The target was the HigA2-like helix-turn-helix domain-containing protein from Commensalibacter intestini.

Target sequence: MRWECNENVSMITSLDIKKNTQGMLNELLQFYKQQGYIQREAQCLISKAVGISKHALSSLCVGKSKKIDAHVYLNIHQYHQEVMGNT

Starting nanobody (VHH), numbered sequentially along the chain: EVQLVESGGGLVQPGGSLRLSCAASGRTFDDYVMGWFRQAPGKGRELVASIVPPGVPPYYPDSVEGRFTISRDNAKRMVYLQMNSLRAEDTAVYYCAAKHKDRDTPDYDYWGQGTQVTVSS

Co-folded model of the target and the binder:
């Protein structure tokens, strides 16, 4: 049995988390922009709410981040549910 | 056309508080992003708070976050800026401004005449 199977599953899971995070953040951005905020203001509000820098947020939105801490993912997921689930 | 009139400026000691008011008239107030800007002598105009139609939190830059609170009353067509823990560097002319929520621009279209805030001993 080759260990390569386990690595491939790990890479797929990491890619799924990365795409899921990108999707949630871009939905939050579009929601705030629809309310009237410009991109910079929306990014500032979201980054403060989920506890990351604006640079990290921008990287996550375009899919350039290589790693996403579990705490960051969970904060984003919770915040997305709070904002989008009650609209 | 949107017309904006500020009031509430004055002289206050460091650590004090002031509440600015902005009365808006004209087009549908509900569709506008409202903002407060300030301009100190010899400096550019800077945004200190913005508020979109209800349902989302206001935006503040780091320099005033925790000290300033913007609010709006759509029924009365009023925008307020509560300024607490005032510092000498908050001394400026404060302007109320408006732009339509559909405009994706940092530039505001309508401006009041300004109200002076002076923080000094």
């Amino acid at each position: 049995m080759r260990w390569e199977c386990n690595e491939n599953v790990s890479m797929i899971t990491s890619l799924d988390i990365k795409k899921n995070t990108q999707g949630m953040l871009n939905e939050l951005l579009q929601f705030y922009k629809q309310q009237g905020y410009i991109q910079r203001e929306a990014q500032c509000l979201i980054s403060k709410a989920v506890g990351i820098s604006k640079h990290a947020l921008s990287s996550l939105c375009v899919g350039k981040s290589k790693k996403i801490d579990a705490h960051v993912y969970l904060n984003i997921h919770q915040y997305h549910q709070e904002v989008m689930g009650n609209t | 056309e949107v017309q904006l009139v500020e009031s509430g400026g004055g002289l206050v000691q460091p650590g004090g508080s002031l509440r600015l008011s902005c009365a808006a008239s004209g087009r549908t107030f509900d569709d506008y992003v409202m903002g407060w800007f300030r301009q100190a002598p010899g400096k550019g105009r800077e945004l200190v708070a913005s508020i979109v139609p209800p349902g989302v939190p206001p935006y503040y830059p780091d320099s005033v976050e925790g000290r300033f609170t913007i609010s709006r009353d759509n029924a009365k067509r009023m925008v307020y800026l509560q300024m607490n823990s005032l510092r000498a560097e908050d001394t400026a002319v404060y302007y109320c401004a408006a732009k339509h929520k559909d405009r994706d621009t940092p530039d505001y279209d309508y401006w009041g005449q300004g109200t002076q805030v002076t923080v000094s001993s």

All structures and binding effects described here were predicted by computation, not measured in the laboratory.

The first design carried T105→S in the binder's CDR3, and its predicted binding was essentially unchanged. Threonine only grazed the target's I38, and serine did the same. The methyl group that distinguishes them appeared to contribute little, and the starting design remained the current lead.

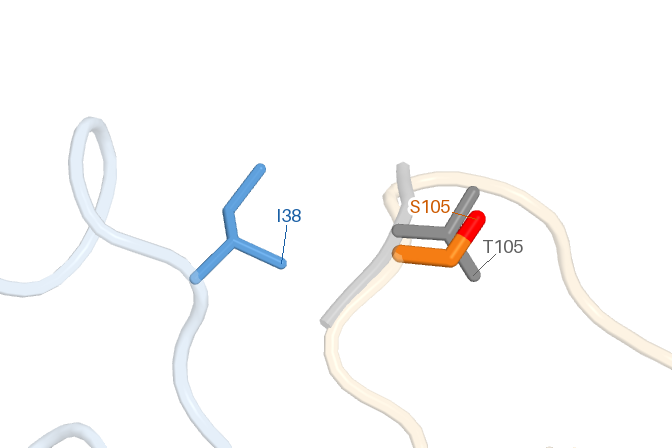
T105→S beside the target's I38, with the old side chain in gray, the new one in orange and target residues in blue. Only one of the repeated predictions is pictured each time, with dashes for its possible hydrogen bonds; the description keeps to bonds found in a majority of the models.

D104→F, also in CDR3, gave a far poorer predicted binder. The aspartate had formed a salt bridge with K33 on a target helix, whereas the phenylalanine design could not be placed reliably on the target. With no dependable structure the cause was uncertain, but a bulky, hydrophobic ring may have been hard to accommodate beside the charged lysine. The substitution was discarded.

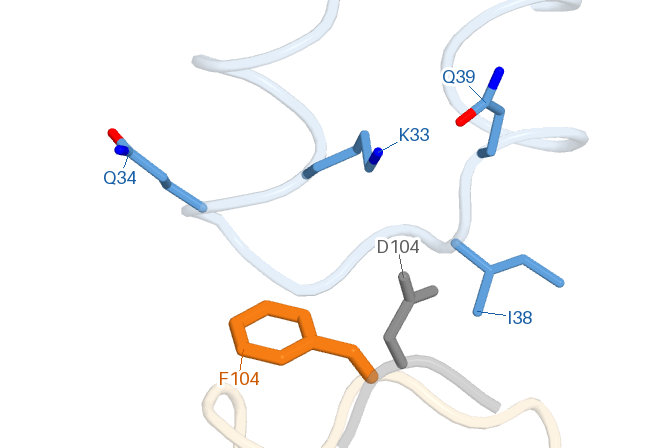
D104→F with the target's K33, Q34, I38 and Q39.

With P58→I in CDR2, the nanobody was much less likely to bind, by the model. The proline had made only glancing contact with the target's Y37 and L45, yet without it no trustworthy binding arrangement emerged. Proline restricts the backbone, so its role may have been to shape the loop for its neighbors, P57 and Y59, whose backbones both hydrogen-bonded to the target's Y37. P58 was retained.

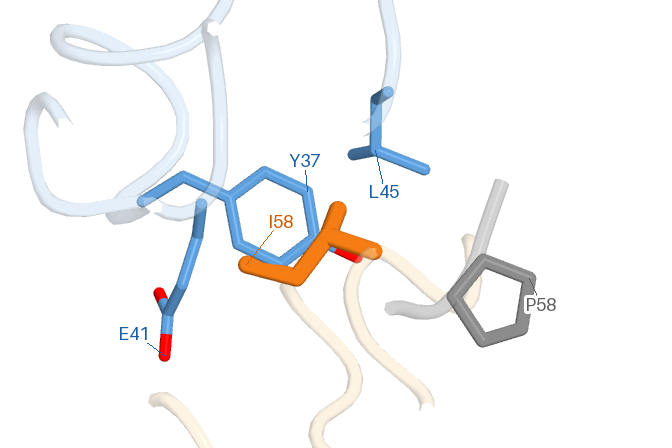
P58→I laid onto the earlier design's pose, with the target's Y37, E41 and L45.

The CDR2 substitution S50→Y was expected to hurt binding severely. The small serine lay at the margin of contact with the target's Y37 and E41, and the tyrosine design had no well-defined position on the target. One plausible reading was that there was too little room here for an aromatic ring. The current lead kept its serine.

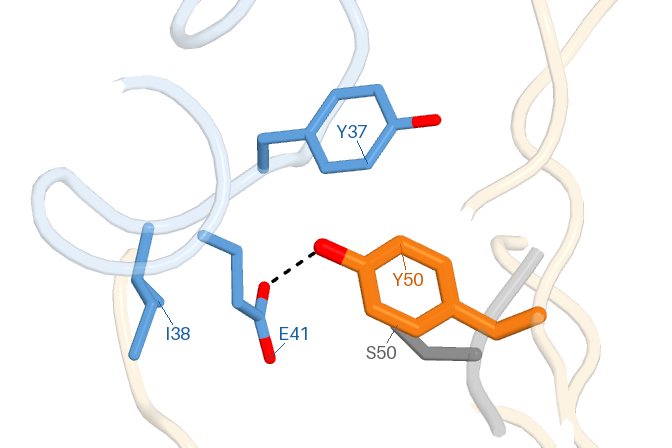
S50→Y with the target's Y37, I38 and E41.

Y59→F, in the same loop, left the modelled interaction about as strong as before. Like tyrosine, phenylalanine lay against the target's Y37, E41, C44 and L45 and formed a backbone hydrogen bond to Y37. These contacts evidently needed the ring and main chain but not the hydroxyl group. The substitution offered no advantage and was not carried forward.

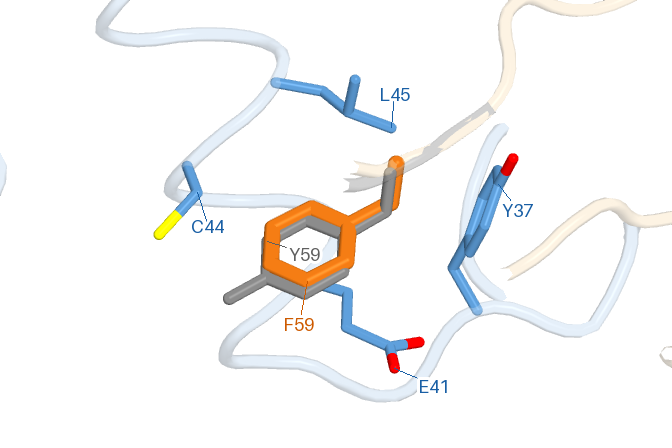
Y59→F with the target's Y37, E41, C44 and L45.

P54→T in CDR2 produced a better predicted binder. The proline had no persistent contact with the target, while threonine formed a hydrogen bond to Q35, near the end of a target helix. A small hydroxyl-bearing side chain is a natural partner for glutamine, and the new bond probably accounted for the gain, although removing proline may also have relaxed the loop. This design became the current lead.

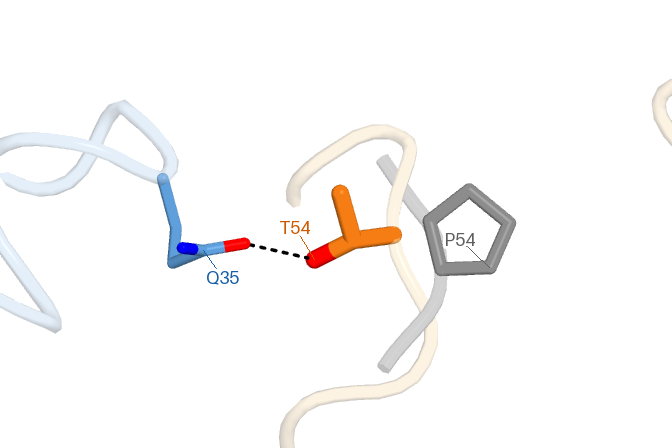
P54→T with the target's Q35.

When V56→L was added in CDR2, the modelled interaction got stronger. Leucine rested on the same target residues as valine had, F31, Y32 and Q35, so the benefit probably came from its longer hydrocarbon side chain fitting this largely aromatic patch more closely. Elsewhere, the binder's Y59 stopped packing against the target's Y37, and the target's K48 lost both its hydrogen bond to the backbone of binder Y60 and its salt bridge with binder D62. Despite these losses, the design became the current lead, carrying both T54 and L56.

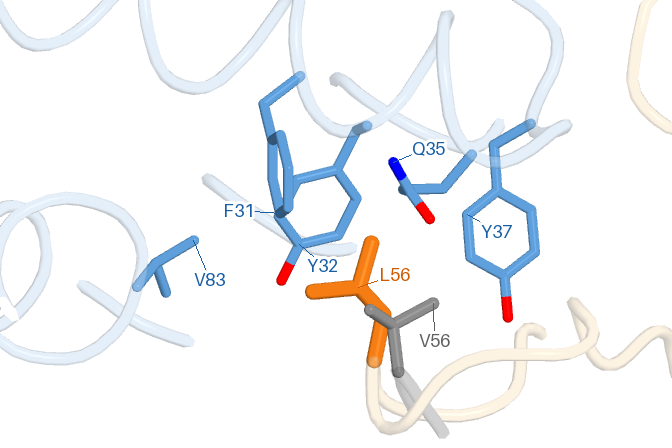
V56→L with the target's F31, Y32, Q35, Y37 and V83.

The design with L56→W was predicted to bind far worse than the current lead. Where leucine had sat against the target's F31, Y32 and Q35, tryptophan merely brushed Q35, suggesting that its large, rigid ring system did not fit the patch. The salt bridge from binder D104 to target K33 also disappeared. The binder gained packing from P57 to L45 and from Y59 to Y37, and its D62 paired with K48 again, but these did not compensate. Leucine was kept.

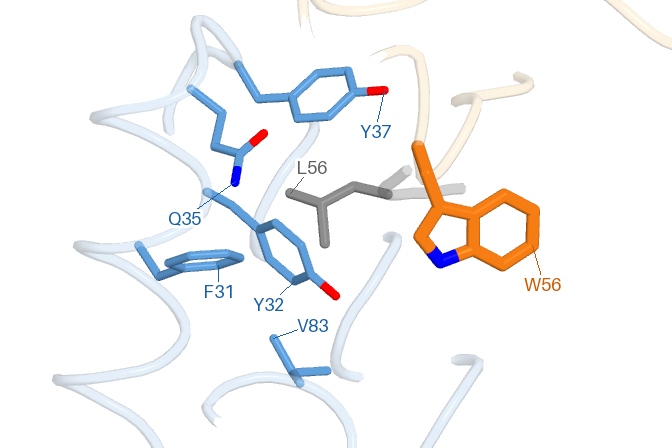
L56→W with the target's F31, Y32, Q35, Y37 and V83.

V52→P in CDR2 made the modelled interaction much weaker, and was rejected. Valine had covered the target's Q35, G36 and Y37, where the helix runs into a loop. Proline still reached Q35 and Y37 but not G36, and the binder's L56 came away from F31, Y32 and Q35. Proline's backbone constraint may have reshaped CDR2 and displaced the leucine. As in the tryptophan design, the binder's P57, Y59 and D62 gained contacts with L45, Y37 and K48, respectively, without making up the loss.

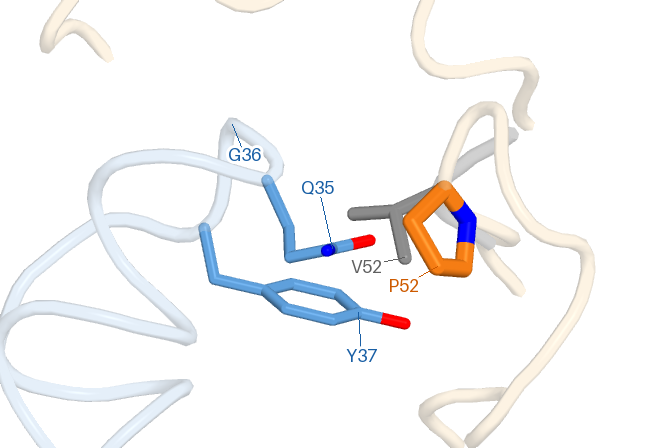
V52→P with the target's Q35, G36 and Y37.

L56→I yielded a poorer predicted binder, although the decline was smaller than with tryptophan. Isoleucine kept contact with the target's F31, Y32 and Q35 and also reached Y37. Elsewhere, binder Y59 packed against Y37, while the framework residues D62 and E65 gained a salt bridge and a packing contact, respectively, with the target's K48. The contacts therefore did not explain the result. Isoleucine, like valine, branches next to the backbone, and that shape may have suited the site less well than leucine's. The current lead was unchanged.

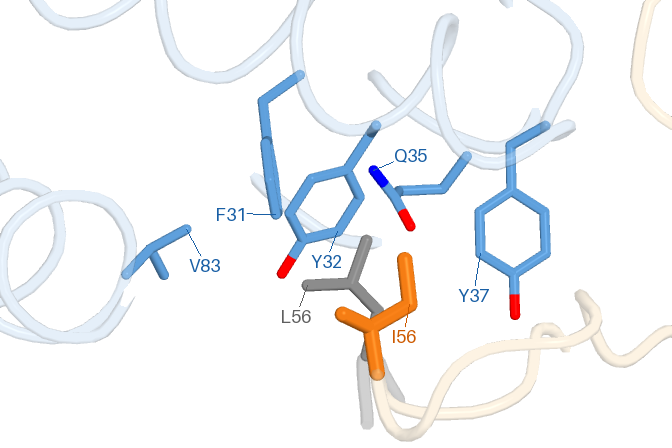
L56→I with the target's F31, Y32, Q35, Y37 and V83.

D104→N in CDR3 was expected neither to help nor to hurt, and was not adopted. The salt bridge to the target's K33 gave way to faint contact with K33 and I38, so the charge pair appeared dispensable. Asparagine is polar and close to aspartate in size. Its tolerance suggested that the earlier phenylalanine had fared badly because of its bulk or hydrophobicity, rather than the missing charge.

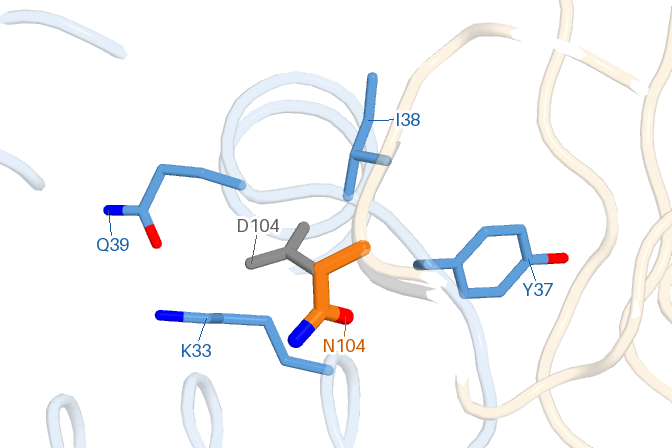
D104→N with the target's K33, Y37, I38 and Q39.

The design carrying T28→N in CDR1 was about as likely to bind as the current lead, by the model. Neither threonine nor asparagine engaged the target consistently, as was reasonable for an exchange of small polar residues away from the interface. T28 stayed in place.

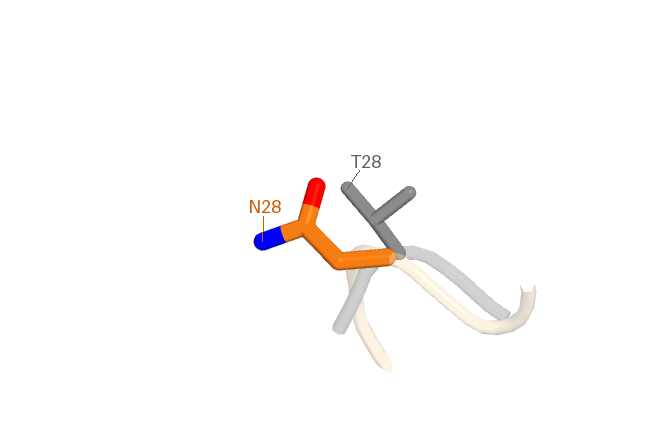
T28→N, with no target residue close enough to be drawn.

With L56→K, the nanobody was predicted to bind far worse. Lysine lost leucine's hold on the target's F31 and Y32 and only skimmed Q35, probably because a flexible, charged side chain was a poor match for that nonpolar surface. The salt bridges from binder E65 to K48 and from binder D104 to K33 were also lost. Gains between the binder's P57, Y59 and D62 and the target's L45, Y37 and K48 again accompanied a poor outcome, and the substitution was dropped.

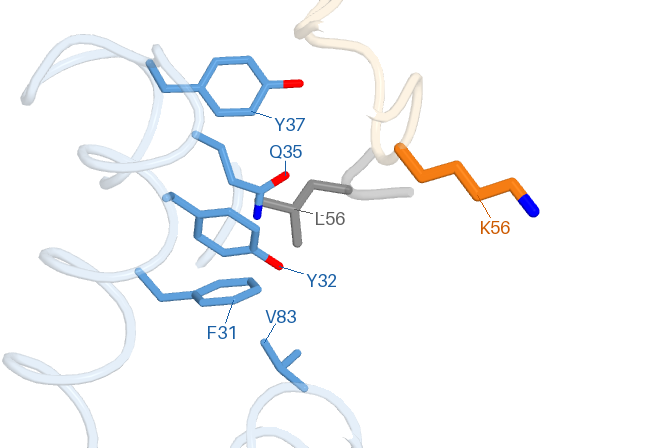
L56→K with the target's F31, Y32, Q35, Y37 and V83.

Predicted binding held level after D30→N in CDR1. Neither residue had a lasting contact with the target, and removing the negative charge here made no evident difference. The current lead retained D30.

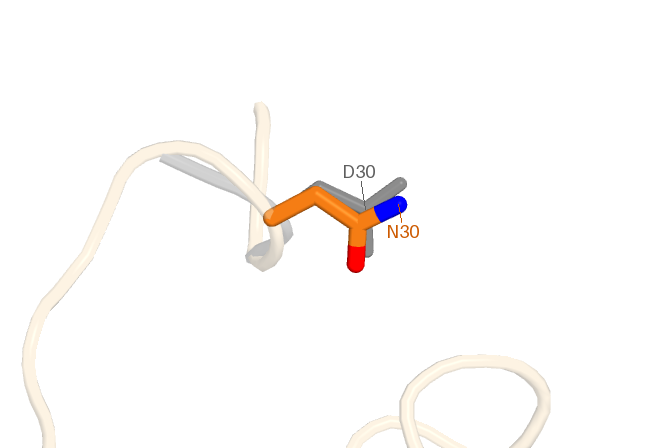
D30→N, with no target residue close enough to be drawn.

L56→F left the design much less likely to bind, by the model. Phenylalanine gave up leucine's packing against the target's F31, Y32 and Q35, and made only marginal contact with Y37. Together with the tryptophan result, this indicated that hydrophobicity alone was insufficient: the patch, though itself aromatic, seemed to accept a compact aliphatic side chain more readily than a flat ring. L56 was again retained.

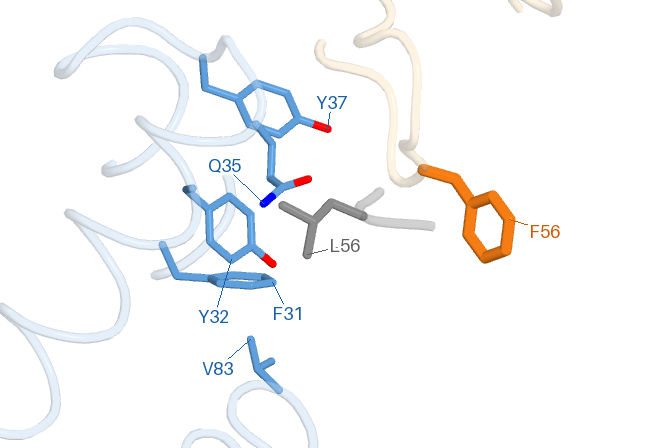
L56→F with the target's F31, Y32, Q35, Y37 and V83.

P58→Q in CDR2 resulted in a far poorer predicted binder, and was set aside. Glutamine touched the target's Y37 and L45 as lightly as proline had, but the contacts around it shifted. Binder P57 now packed against Y37 and L45, and binder Y59 against Y37, while L56 lost its contact with F31, Y32 and Q35. Since hydrophobic isoleucine and polar glutamine were both damaging here, the likeliest explanation was that proline held CDR2 in the shape needed to present its contact residues.

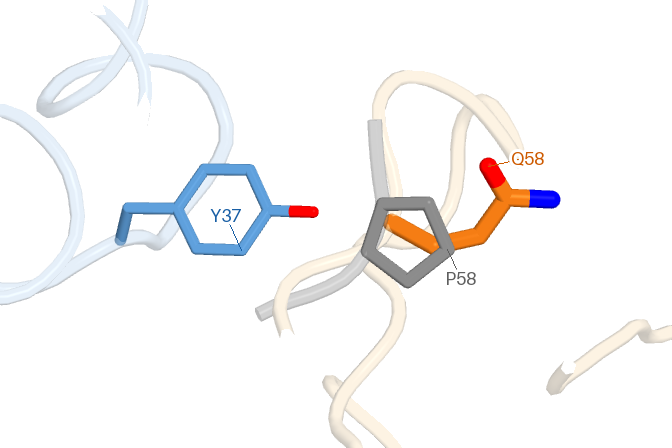
P58→Q with the target's Y37.

The best design overall combined P54→T and V56→L. It was a far better predicted binder than the starting nanobody, and its interface was modelled with moderate confidence.

Final sequence: EVQLVESGGGLVQPGGSLRLSCAASGRTFDDYVMGWFRQAPGKGRELVASIVPTGLPPYYPDSVEGRFTISRDNAKRMVYLQMNSLRAEDTAVYYCAAKHKDRDTPDYDYWGQGTQVTVSS

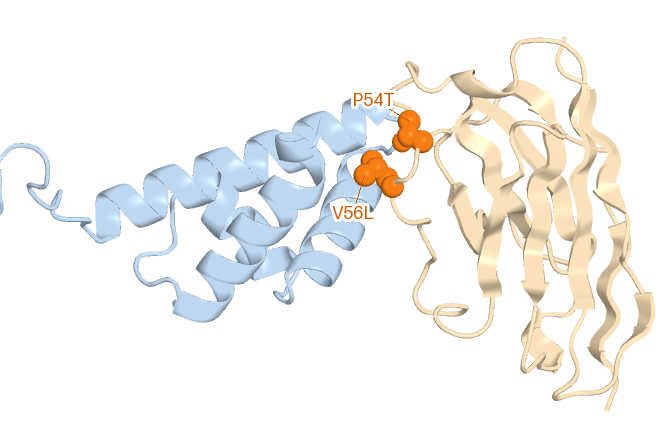
The whole final complex, with the target in pale blue, the binder in pale orange and the side chains changed from the start as orange spheres.

In the final model, CDR2 carried most of the interface. The binder's L56 lay against the target's F31, Y32 and Q35, T54 packed against Q35 and hydrogen-bonded to it, and V52 spanned Q35, G36 and Y37. The backbone of binder P57 hydrogen-bonded to Y37, while binder Y59 rested on E41, C44 and L45 and hydrogen-bonded to R40. Outside CDR2, binder V33 contacted G36, and binder E65 and D104 formed salt bridges with K48 and K33, respectively.

For this target, the predictions favored leucine at binder position 56, a small hydrogen-bonding residue such as threonine at 54, and retention of valine at 52 and proline at 58. Position 59 accepted either aromatic residue tried, at least in the starting design, and position 104 accepted a small polar residue with or without charge. Conservative changes at 28, 30 and 105 made little difference. The predictions disfavored aromatic rings at 50, 56 and 104, lysine and to a lesser degree isoleucine at 56, and proline at 52. Above all, they favored keeping L56 seated against the target's F31 and Y32: every design in which it was seen to lose that packing, or was replaced by a residue that did, was predicted to bind far worse, whatever contacts were gained elsewhere.